Q: The target is the T6SS transcription factor RovC-like DNA binding domain-containing protein from Alphaproteobacteria, possibly just one domain of it.

Target sequence: MSATGTTPIADLAPQSDDLTDYDHAHMTLYLRLYDAAESGASLQEVGEILFGIDAAKEPERAKRMYDSHLARARWMTEHGYRKLLEGGNG

Starting minibinder, 70 residues: EEELVMMIFMQSAELALAIAERREARLGRELSDEELGEVWKAARRAVKRRLFGPTGEENNMFNRLRRARQ

Folding the sequences together gives this model.
Amino acid sequence: MSATGTTPIADLAPQSDDLTDYDHAHMTLYLRLYDAAESGASLQEVGEILFGIDAAKEPERAKRMYDSHLARARWMTEHGYRKLLEGGNG
Amino acid sequence: EEELVMMIFMQSAELALAIAERREARLGRELSDEELGEVWKAARRAVKRRLFGPTGEENNMFNRLRRARQ
Repeated sequence: MSATGTTPIADLAPQSDDLTDYDHAHMTLYLRLYDAAESGASLQEVGEILFGIDAAKEPERAKRMYDSHLARARWMTEHGYRKLLEGGNG
Repeated sequence: EEELVMMIFMQSAELALAIAERREARLGRELSDEELGEVWKAARRAVKRRLFGPTGEENNMFNRLRRARQ
């Protein structure tokens, strides 16, 4: 739990079949990552801007963070948005 | 800015659900996971266009950060 509501970004996004507290804390990260992919941003640029890491110094970590969070963002479009609406509607 | 990002997400989800419901009714079947992903992408672009006009993709949430970095 973070005093500012800021949860540290994990190396691996969740793979749960349900929304997690991490997902609620990082919705903006997922949306910005979608936009980054559409803008053709490099792993180095995404790592610096969104994850706060240097992909040149930590290339394996940056790739794990990028791949897992992008996979989670896609899960949001296939499954998670319905769960989000159910929570907001319920 | 976080309020704007969340508004875009929630409005996109609402629009995506409405579009998916209409398509499922027309097709007589549920959309596949891939079809839902395409609906979500279309909804997200429509919401951004509504909020930002023709420059929606240039003013997206990542490009705003990218420009600030310069």

How does this design sit on the target?

A: Three helices meet a mostly helical surface. On helix 1, binder Phe9 rests against target Met27, Met76 and Leu84. On helix 2, binder Trp40 lies on target Thr77 and Tyr81, while binder Arg44 and Lys48 pair with target Asp35 and Glu38. Helix 3 sets binder Phe62 against a patch around target Ile49. All structures and effects here come from computational prediction, with nothing measured in a lab.

Each trial mutates the parent sequence, meaning the best binder so far.

Q: What does alanine in place of Arg69 do?

A: Arg69, on helix 3, forms a salt bridge with target Glu48 and leans on target Ile49. The predicted effect is neutral, and the parent sequence stays. Alanine makes no lasting contact, suggesting that this bridge near the chain's end contributes little.

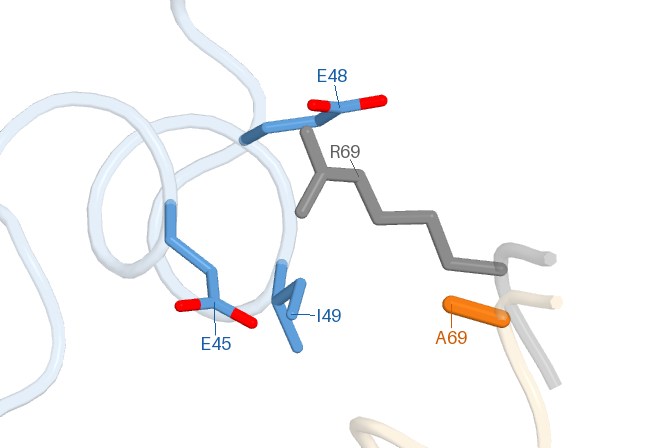
Alanine (orange) in place of binder Arg69 (gray), with target Glu45, Glu48 and Ile49 in blue. Here and below, any dashes link polar atoms that lie close in one sampled model; the discussion ignores those that don't recur across predictions.

Q: And isoleucine in place of Arg44, with glutamine in place of Asn60?

A: Arg44 lies against target Tyr34 and bridges to target Asp35 and Glu38. Asn60, in the loop before helix 3, touches target Asp35 and hydrogen-bonds to target Ser39. The pair is predicted to weaken binding. No reliable pose emerges; lost polar contacts are a plausible cause, but either mutation could be responsible.

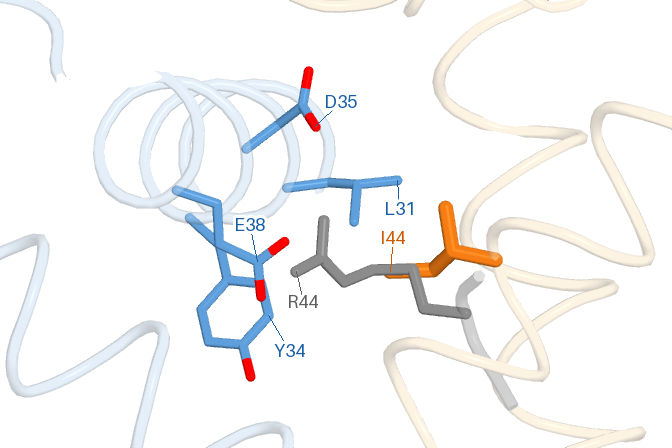
Isoleucine in place of binder Arg44, near target Tyr34, Asp35 and Glu38.

Q: What about lysine in place of Glu2, plus serine in place of Asn60?

A: Glu2, at the start of helix 1, touches target Thr28, and Asn60 bonds to target Ser39. The predicted effect is negative, and the binder's placement is uncertain. Serine may be too short to keep the bond, though the charge reversal could also matter.

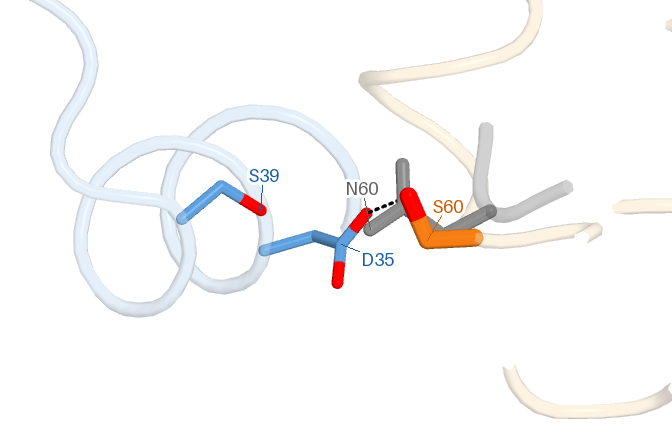
Serine in place of binder Asn60, beside target Asp35 and Ser39.

Q: How do isoleucine in place of Met6 and arginine in place of Lys48 fare?

A: Met6, on helix 1, touches target Met27, and Lys48 pairs with target Asp35 and Glu38. Predicted binding is about the same, so neither is kept. Isoleucine meets target Thr28 instead, and arginine retains both salt bridges, probably because the charge is conserved.

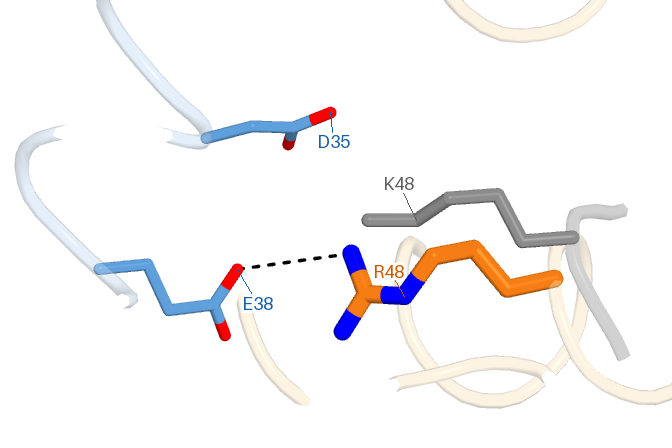
Arginine in place of binder Lys48, with target Asp35 and Glu38.

Q: What follows from arginine in place of Glu1 and glutamate in place of Ala13?

A: Glu1, at the binder's tip, pairs with target Arg32, while Ala13 on helix 1 sits against target Tyr81. This trial is predicted to weaken binding and yields no dependable pose. Arginine may repel target Arg32, or glutamate may bury a charge where a methyl group fits.

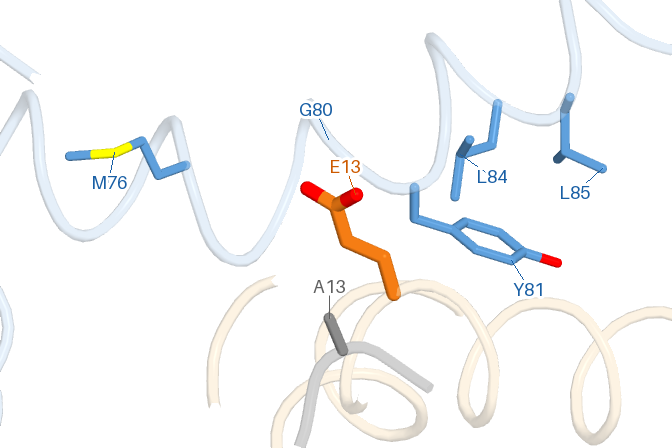
Glutamate in place of binder Ala13, near target Tyr81, Leu84 and Leu85.

Q: And isoleucine in place of Trp40?

A: Trp40 covers target Thr77 and Tyr81. The predicted effect is negative, with no clear docking arrangement. A small branched side chain probably cannot replace the broad face of the indole ring.

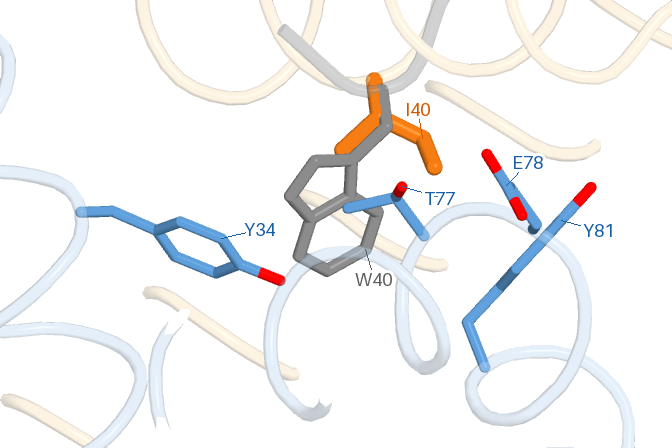
Isoleucine in place of binder Trp40, overlaid on the parent's pose with target Tyr34, Thr77 and Tyr81.

Q: What about threonine in place of Lys48, together with aspartate in place of Phe62?

A: Lys48 bridges to target Asp35 and Glu38. Phe62 nestles among target Asp35, Ala36, Ala41, Glu45, Ile49 and Leu50. Together the mutations are predicted to weaken binding, and the pose is unresolved. Aspartate seems ill suited to a greasy patch edged with acids, but losing the lysine may contribute.

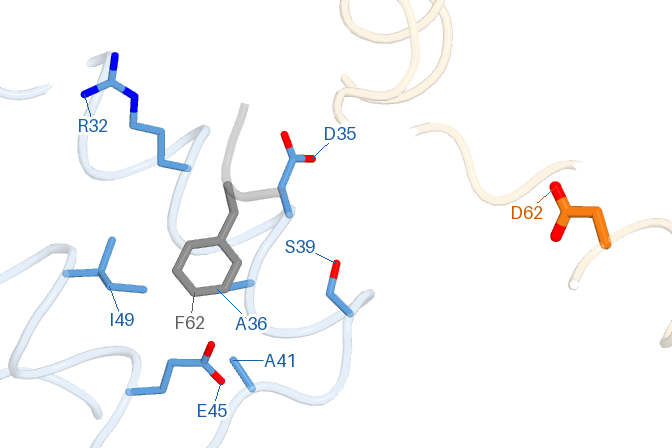
Aspartate in place of binder Phe62, overlaid on the parent's pose with target Asp35, Ala36, Glu45 and Ile49.

Q: What happens with glutamate in place of Leu65?

A: Leu65, on helix 3, touches target Arg32 and Ile49. The predicted effect is neutral, and the mutation is set aside. Glutamate still reaches target Ile49, perhaps enough at this position. Elsewhere, binder Glu1 loses its bridge to target Arg32, and binder Arg44 loses target Tyr34 and Glu38.

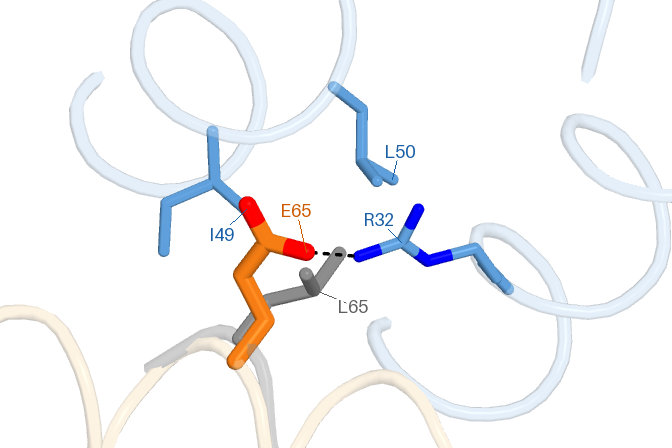
Glutamate in place of binder Leu65, with target Arg32, Ile49 and Leu50.

Q: And methionine in place of Glu24?

A: Glu24, on helix 1, has no consistent partner on the target. Predicted binding is essentially unchanged, so glutamate stays. Methionine finds no partner either, which likely explains the result.

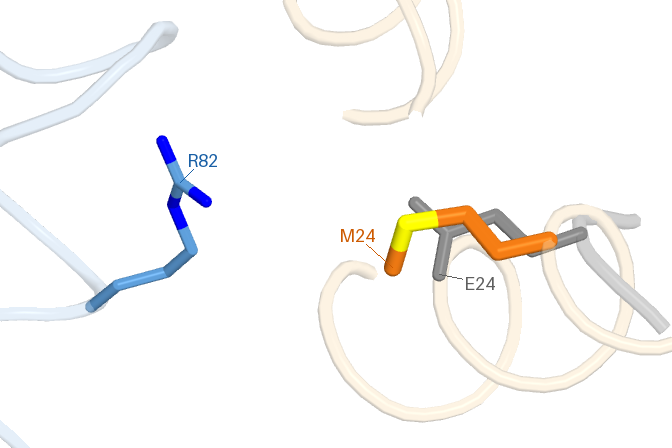
Methionine in place of binder Glu24, shown with target Arg82.

Q: What does isoleucine in place of Ala16 do?

A: Ala16, on helix 1, just grazes target Tyr81. The mutation is predicted to weaken binding. The pose is unreliable, but the bulkier side chain may crowd the tyrosine and keep the helix from settling.

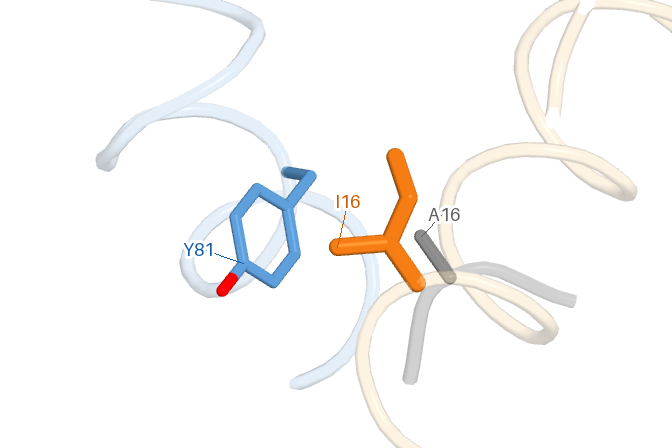
Isoleucine in place of binder Ala16, beside target Tyr81.

Q: How about asparagine in place of Phe9, with glycine in place of Glu14?

A: Phe9 contacts target Met27, Met76 and Leu84, and Glu14, further along helix 1, brushes target Leu85. The predicted effect is negative, without a trustworthy pose. Asparagine may forfeit hydrophobic packing and glycine may loosen the helix; this trial cannot separate them.

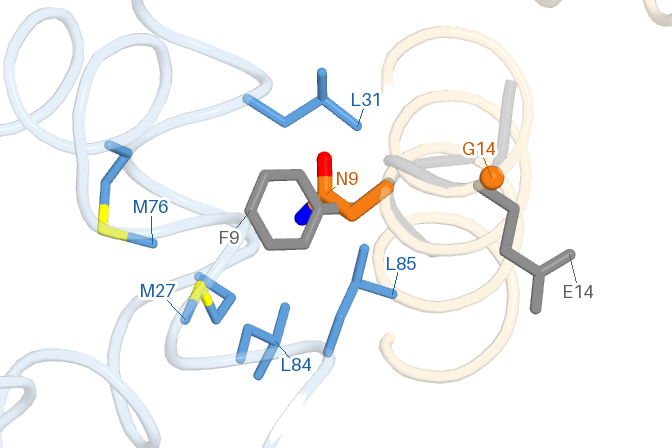
Asparagine and glycine in place of binder Phe9 and Glu14, overlaid on the parent's pose with target Met27, Met76, Leu84 and Leu85.

Q: And alanine in place of Leu36?

A: Leu36, on helix 2, makes glancing contact with target Thr77, Glu78, Tyr81 and Arg82. The mutation is predicted to strengthen binding and enters the parent sequence. Alanine only skims target Thr77 and Glu78, so removing bulk may let the neighbouring residues seat better.

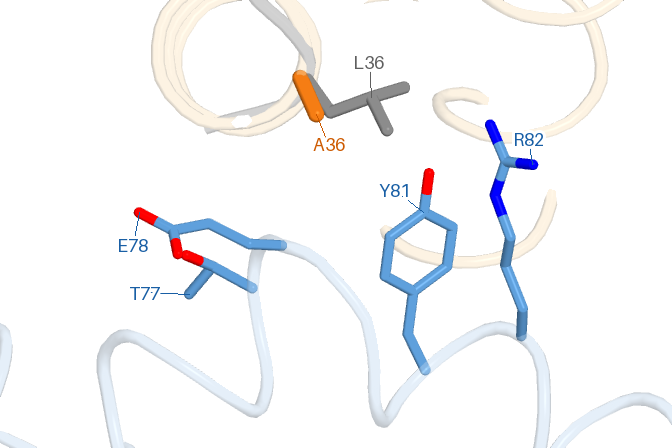
Alanine in place of binder Leu36, with target Thr77, Glu78, Tyr81 and Arg82.

Q: What comes of leucine in place of Glu1?

A: Glu1 forms a salt bridge with target Arg32. Here the predicted effect is negative. Leucine touches that arginine without pairing with its charge, and binder Met61 loses contact with it. The missing bridge may contribute, though it also disappears in the neutral Leu65 trial, so it is an incomplete explanation.

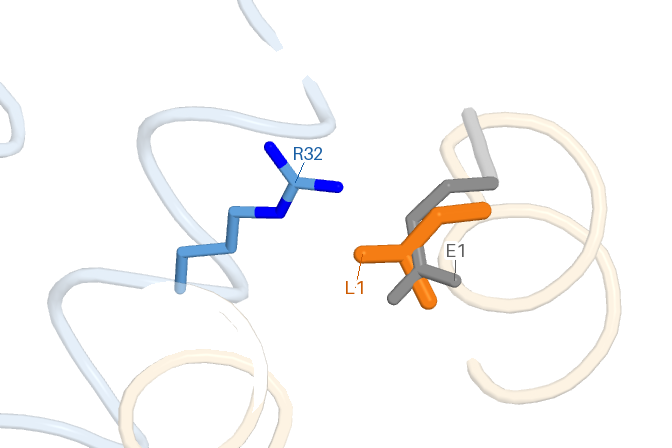
Leucine in place of binder Glu1, next to target Arg32.

Q: What about arginine in place of Glu21 and leucine in place of Arg69?

A: Glu21, on helix 1, has no stable target contact, while Arg69 meets target Glu48 and Ile49. The predicted effect is positive, and both mutations carry forward. Binder Arg21 forms a salt bridge with target Glu86, despite lying near the like-charged target Arg82, and leucine keeps the contact with target Ile49. The new bridge is a plausible cause, but neither mutation is tested alone.

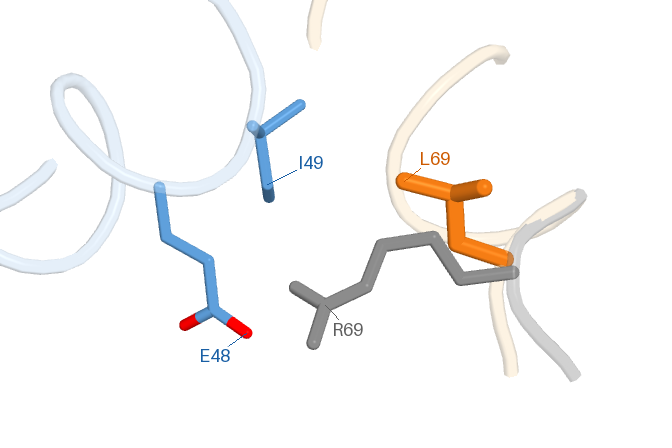
Leucine in place of binder Arg69, with target Glu48 and Ile49.

Q: And threonine in place of Asn60?

A: In this parent sequence, Asn60 hydrogen-bonds to target Ser39 and the backbone of target Asp35. Threonine is predicted to weaken binding. It still touches target Asp35 but makes neither bond, and binder Glu1 and Glu2 lose their links to target Arg32 and Thr28. Asparagine's amide probably has the reach and geometry this site requires.

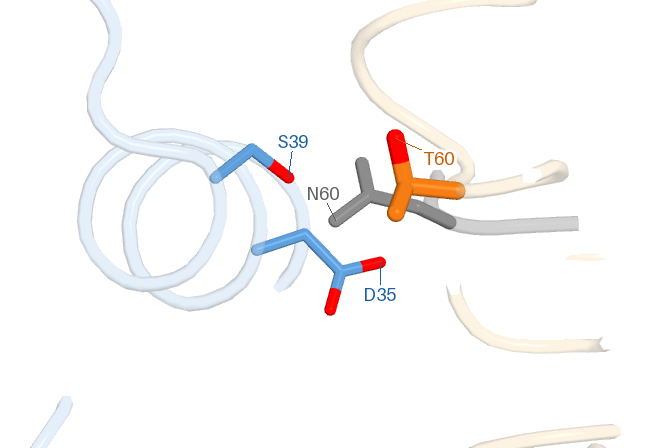
Threonine in place of binder Asn60, beside target Asp35 and Ser39.

Q: What does tyrosine in place of Lys48 do?

A: Lys48 now bridges only to target Asp35. The predicted effect is large and positive, so tyrosine joins the parent sequence. It hydrogen-bonds to that aspartate and lies against it, a combination that may serve better than a flexible charge.

Other contacts shift too. Binder Val5 gains target Arg32, binder Ile8 gains target Leu31, and binder Glu57 nears the like-charged target Glu38. Binder Glu1 loses its bridge to target Arg32, while binder Glu2 and Phe9 no longer pack against target Thr28 and Met76, respectively.

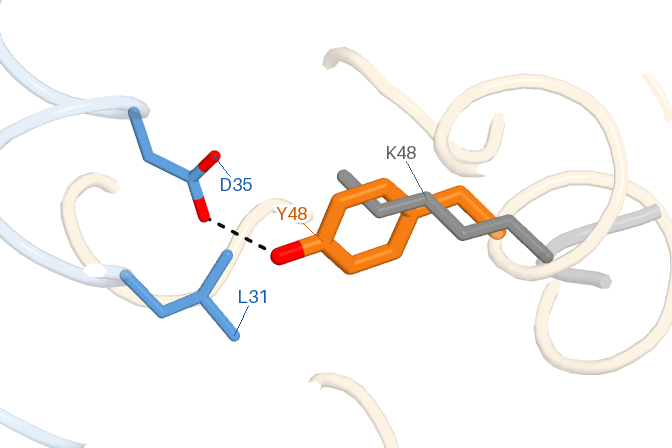
Tyrosine in place of binder Lys48, with target Leu31 and Asp35.

Q: How does histidine in place of Glu14 fare?

A: Glu14 now rests on target Leu85. The predicted effect is neutral, leaving the parent sequence as it is. Histidine makes the same contact, which apparently does not depend on a negative charge.

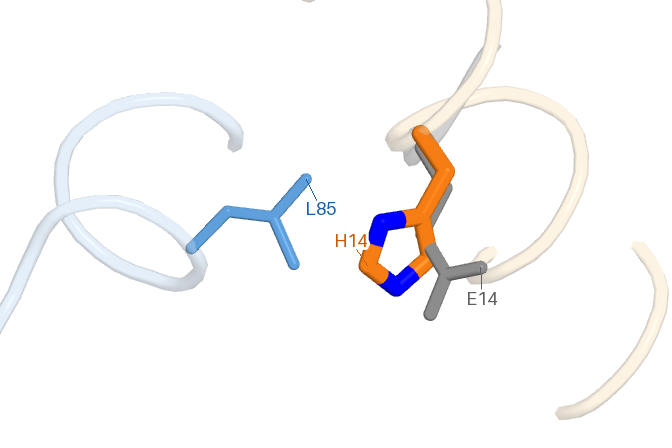
Histidine in place of binder Glu14, next to target Leu85.

Q: And lysine in place of Leu17, with valine in place of Arg44?

A: Leu17, on helix 1, lies against target Arg82, Leu85 and Glu86. Arg44 touches target Tyr34 and pairs with target Asp35. This combination is predicted to weaken binding greatly. Lysine keeps only target Leu85, valine has no lasting contact, and binder Arg21 loses its bridge to target Glu86. Gains elsewhere, including binder Phe9 on target Met76, evidently fail to compensate. Both mutations may contribute, in unknown shares.

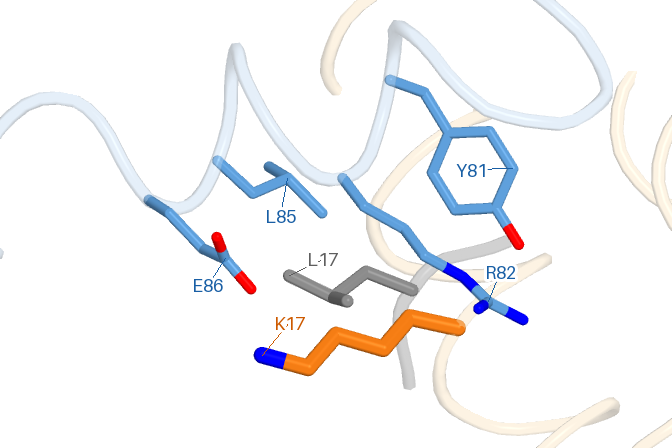
Lysine in place of binder Leu17, with target Arg82, Leu85 and Glu86.

Q: What about serine in place of Asp33?

A: Asp33, on helix 2, touches and hydrogen-bonds to target His79, close to the like-charged target Glu78. Predicted binding hardly moves, and serine is not adopted. It keeps the hydrogen bond and removes the repulsion, a benefit that may be small or offset by lost packing.

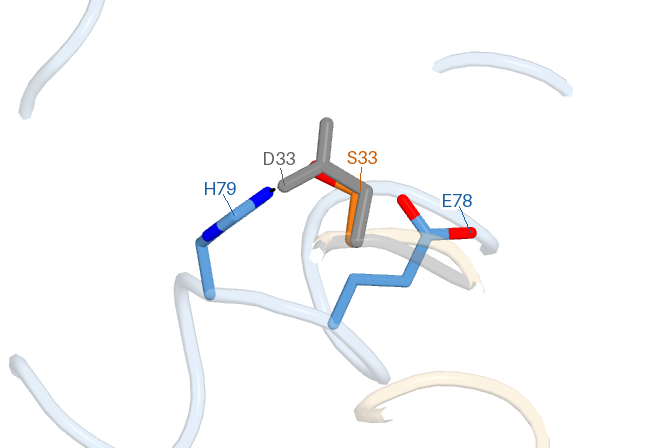
Serine in place of binder Asp33, beside target Glu78 and His79.

Q: Which design comes out best overall?

A: It has arginine in place of Glu21, alanine in place of Leu36, tyrosine in place of Lys48 and leucine in place of Arg69. Relative to the start, the predicted effect is large and positive, and the interface is modelled with confidence.

Its sequence: EEELVMMIFMQSAELALAIARRREARLGRELSDEEAGEVWKAARRAVYRRLFGPTGEENNMFNRLRRALQ

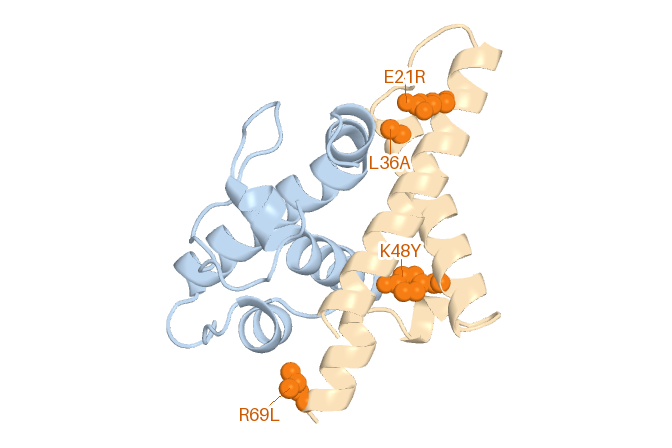
The final complex, with the target pale blue, the binder pale orange and side chains that differ from the start as orange spheres.

Q: So what does this target want from a binder?

A: The predictions favor large hydrophobic side chains across the helices: binder Phe9 on target Met27 and Leu31, binder Leu17 on target Leu85, binder Trp40 on target Tyr34 and Tyr81, and binder Phe62 by target Ile49 and Leu50. Of these, only Trp40 is tested alone. Near target Glu78 and Tyr81 they favor small residues, with alanine at binder positions 16 and 36, and possibly 13.

Around target Asp35 and Ser39, they favor well-placed polar groups: binder Tyr48, Asn60 and probably Arg44. Binder Arg21 facing target Glu86 may help, and glutamate is preferred to leucine at binder position 1. Binder positions 14, 24, 33, 65 and 69 tolerate the single mutations tried.

The predictions argue against adding bulk beside target Tyr81, shrinking binder Trp40 or giving up the hydrogen bonds of binder Asn60. Less certainly, they also disfavor polar or charged residues at the main hydrophobic positions.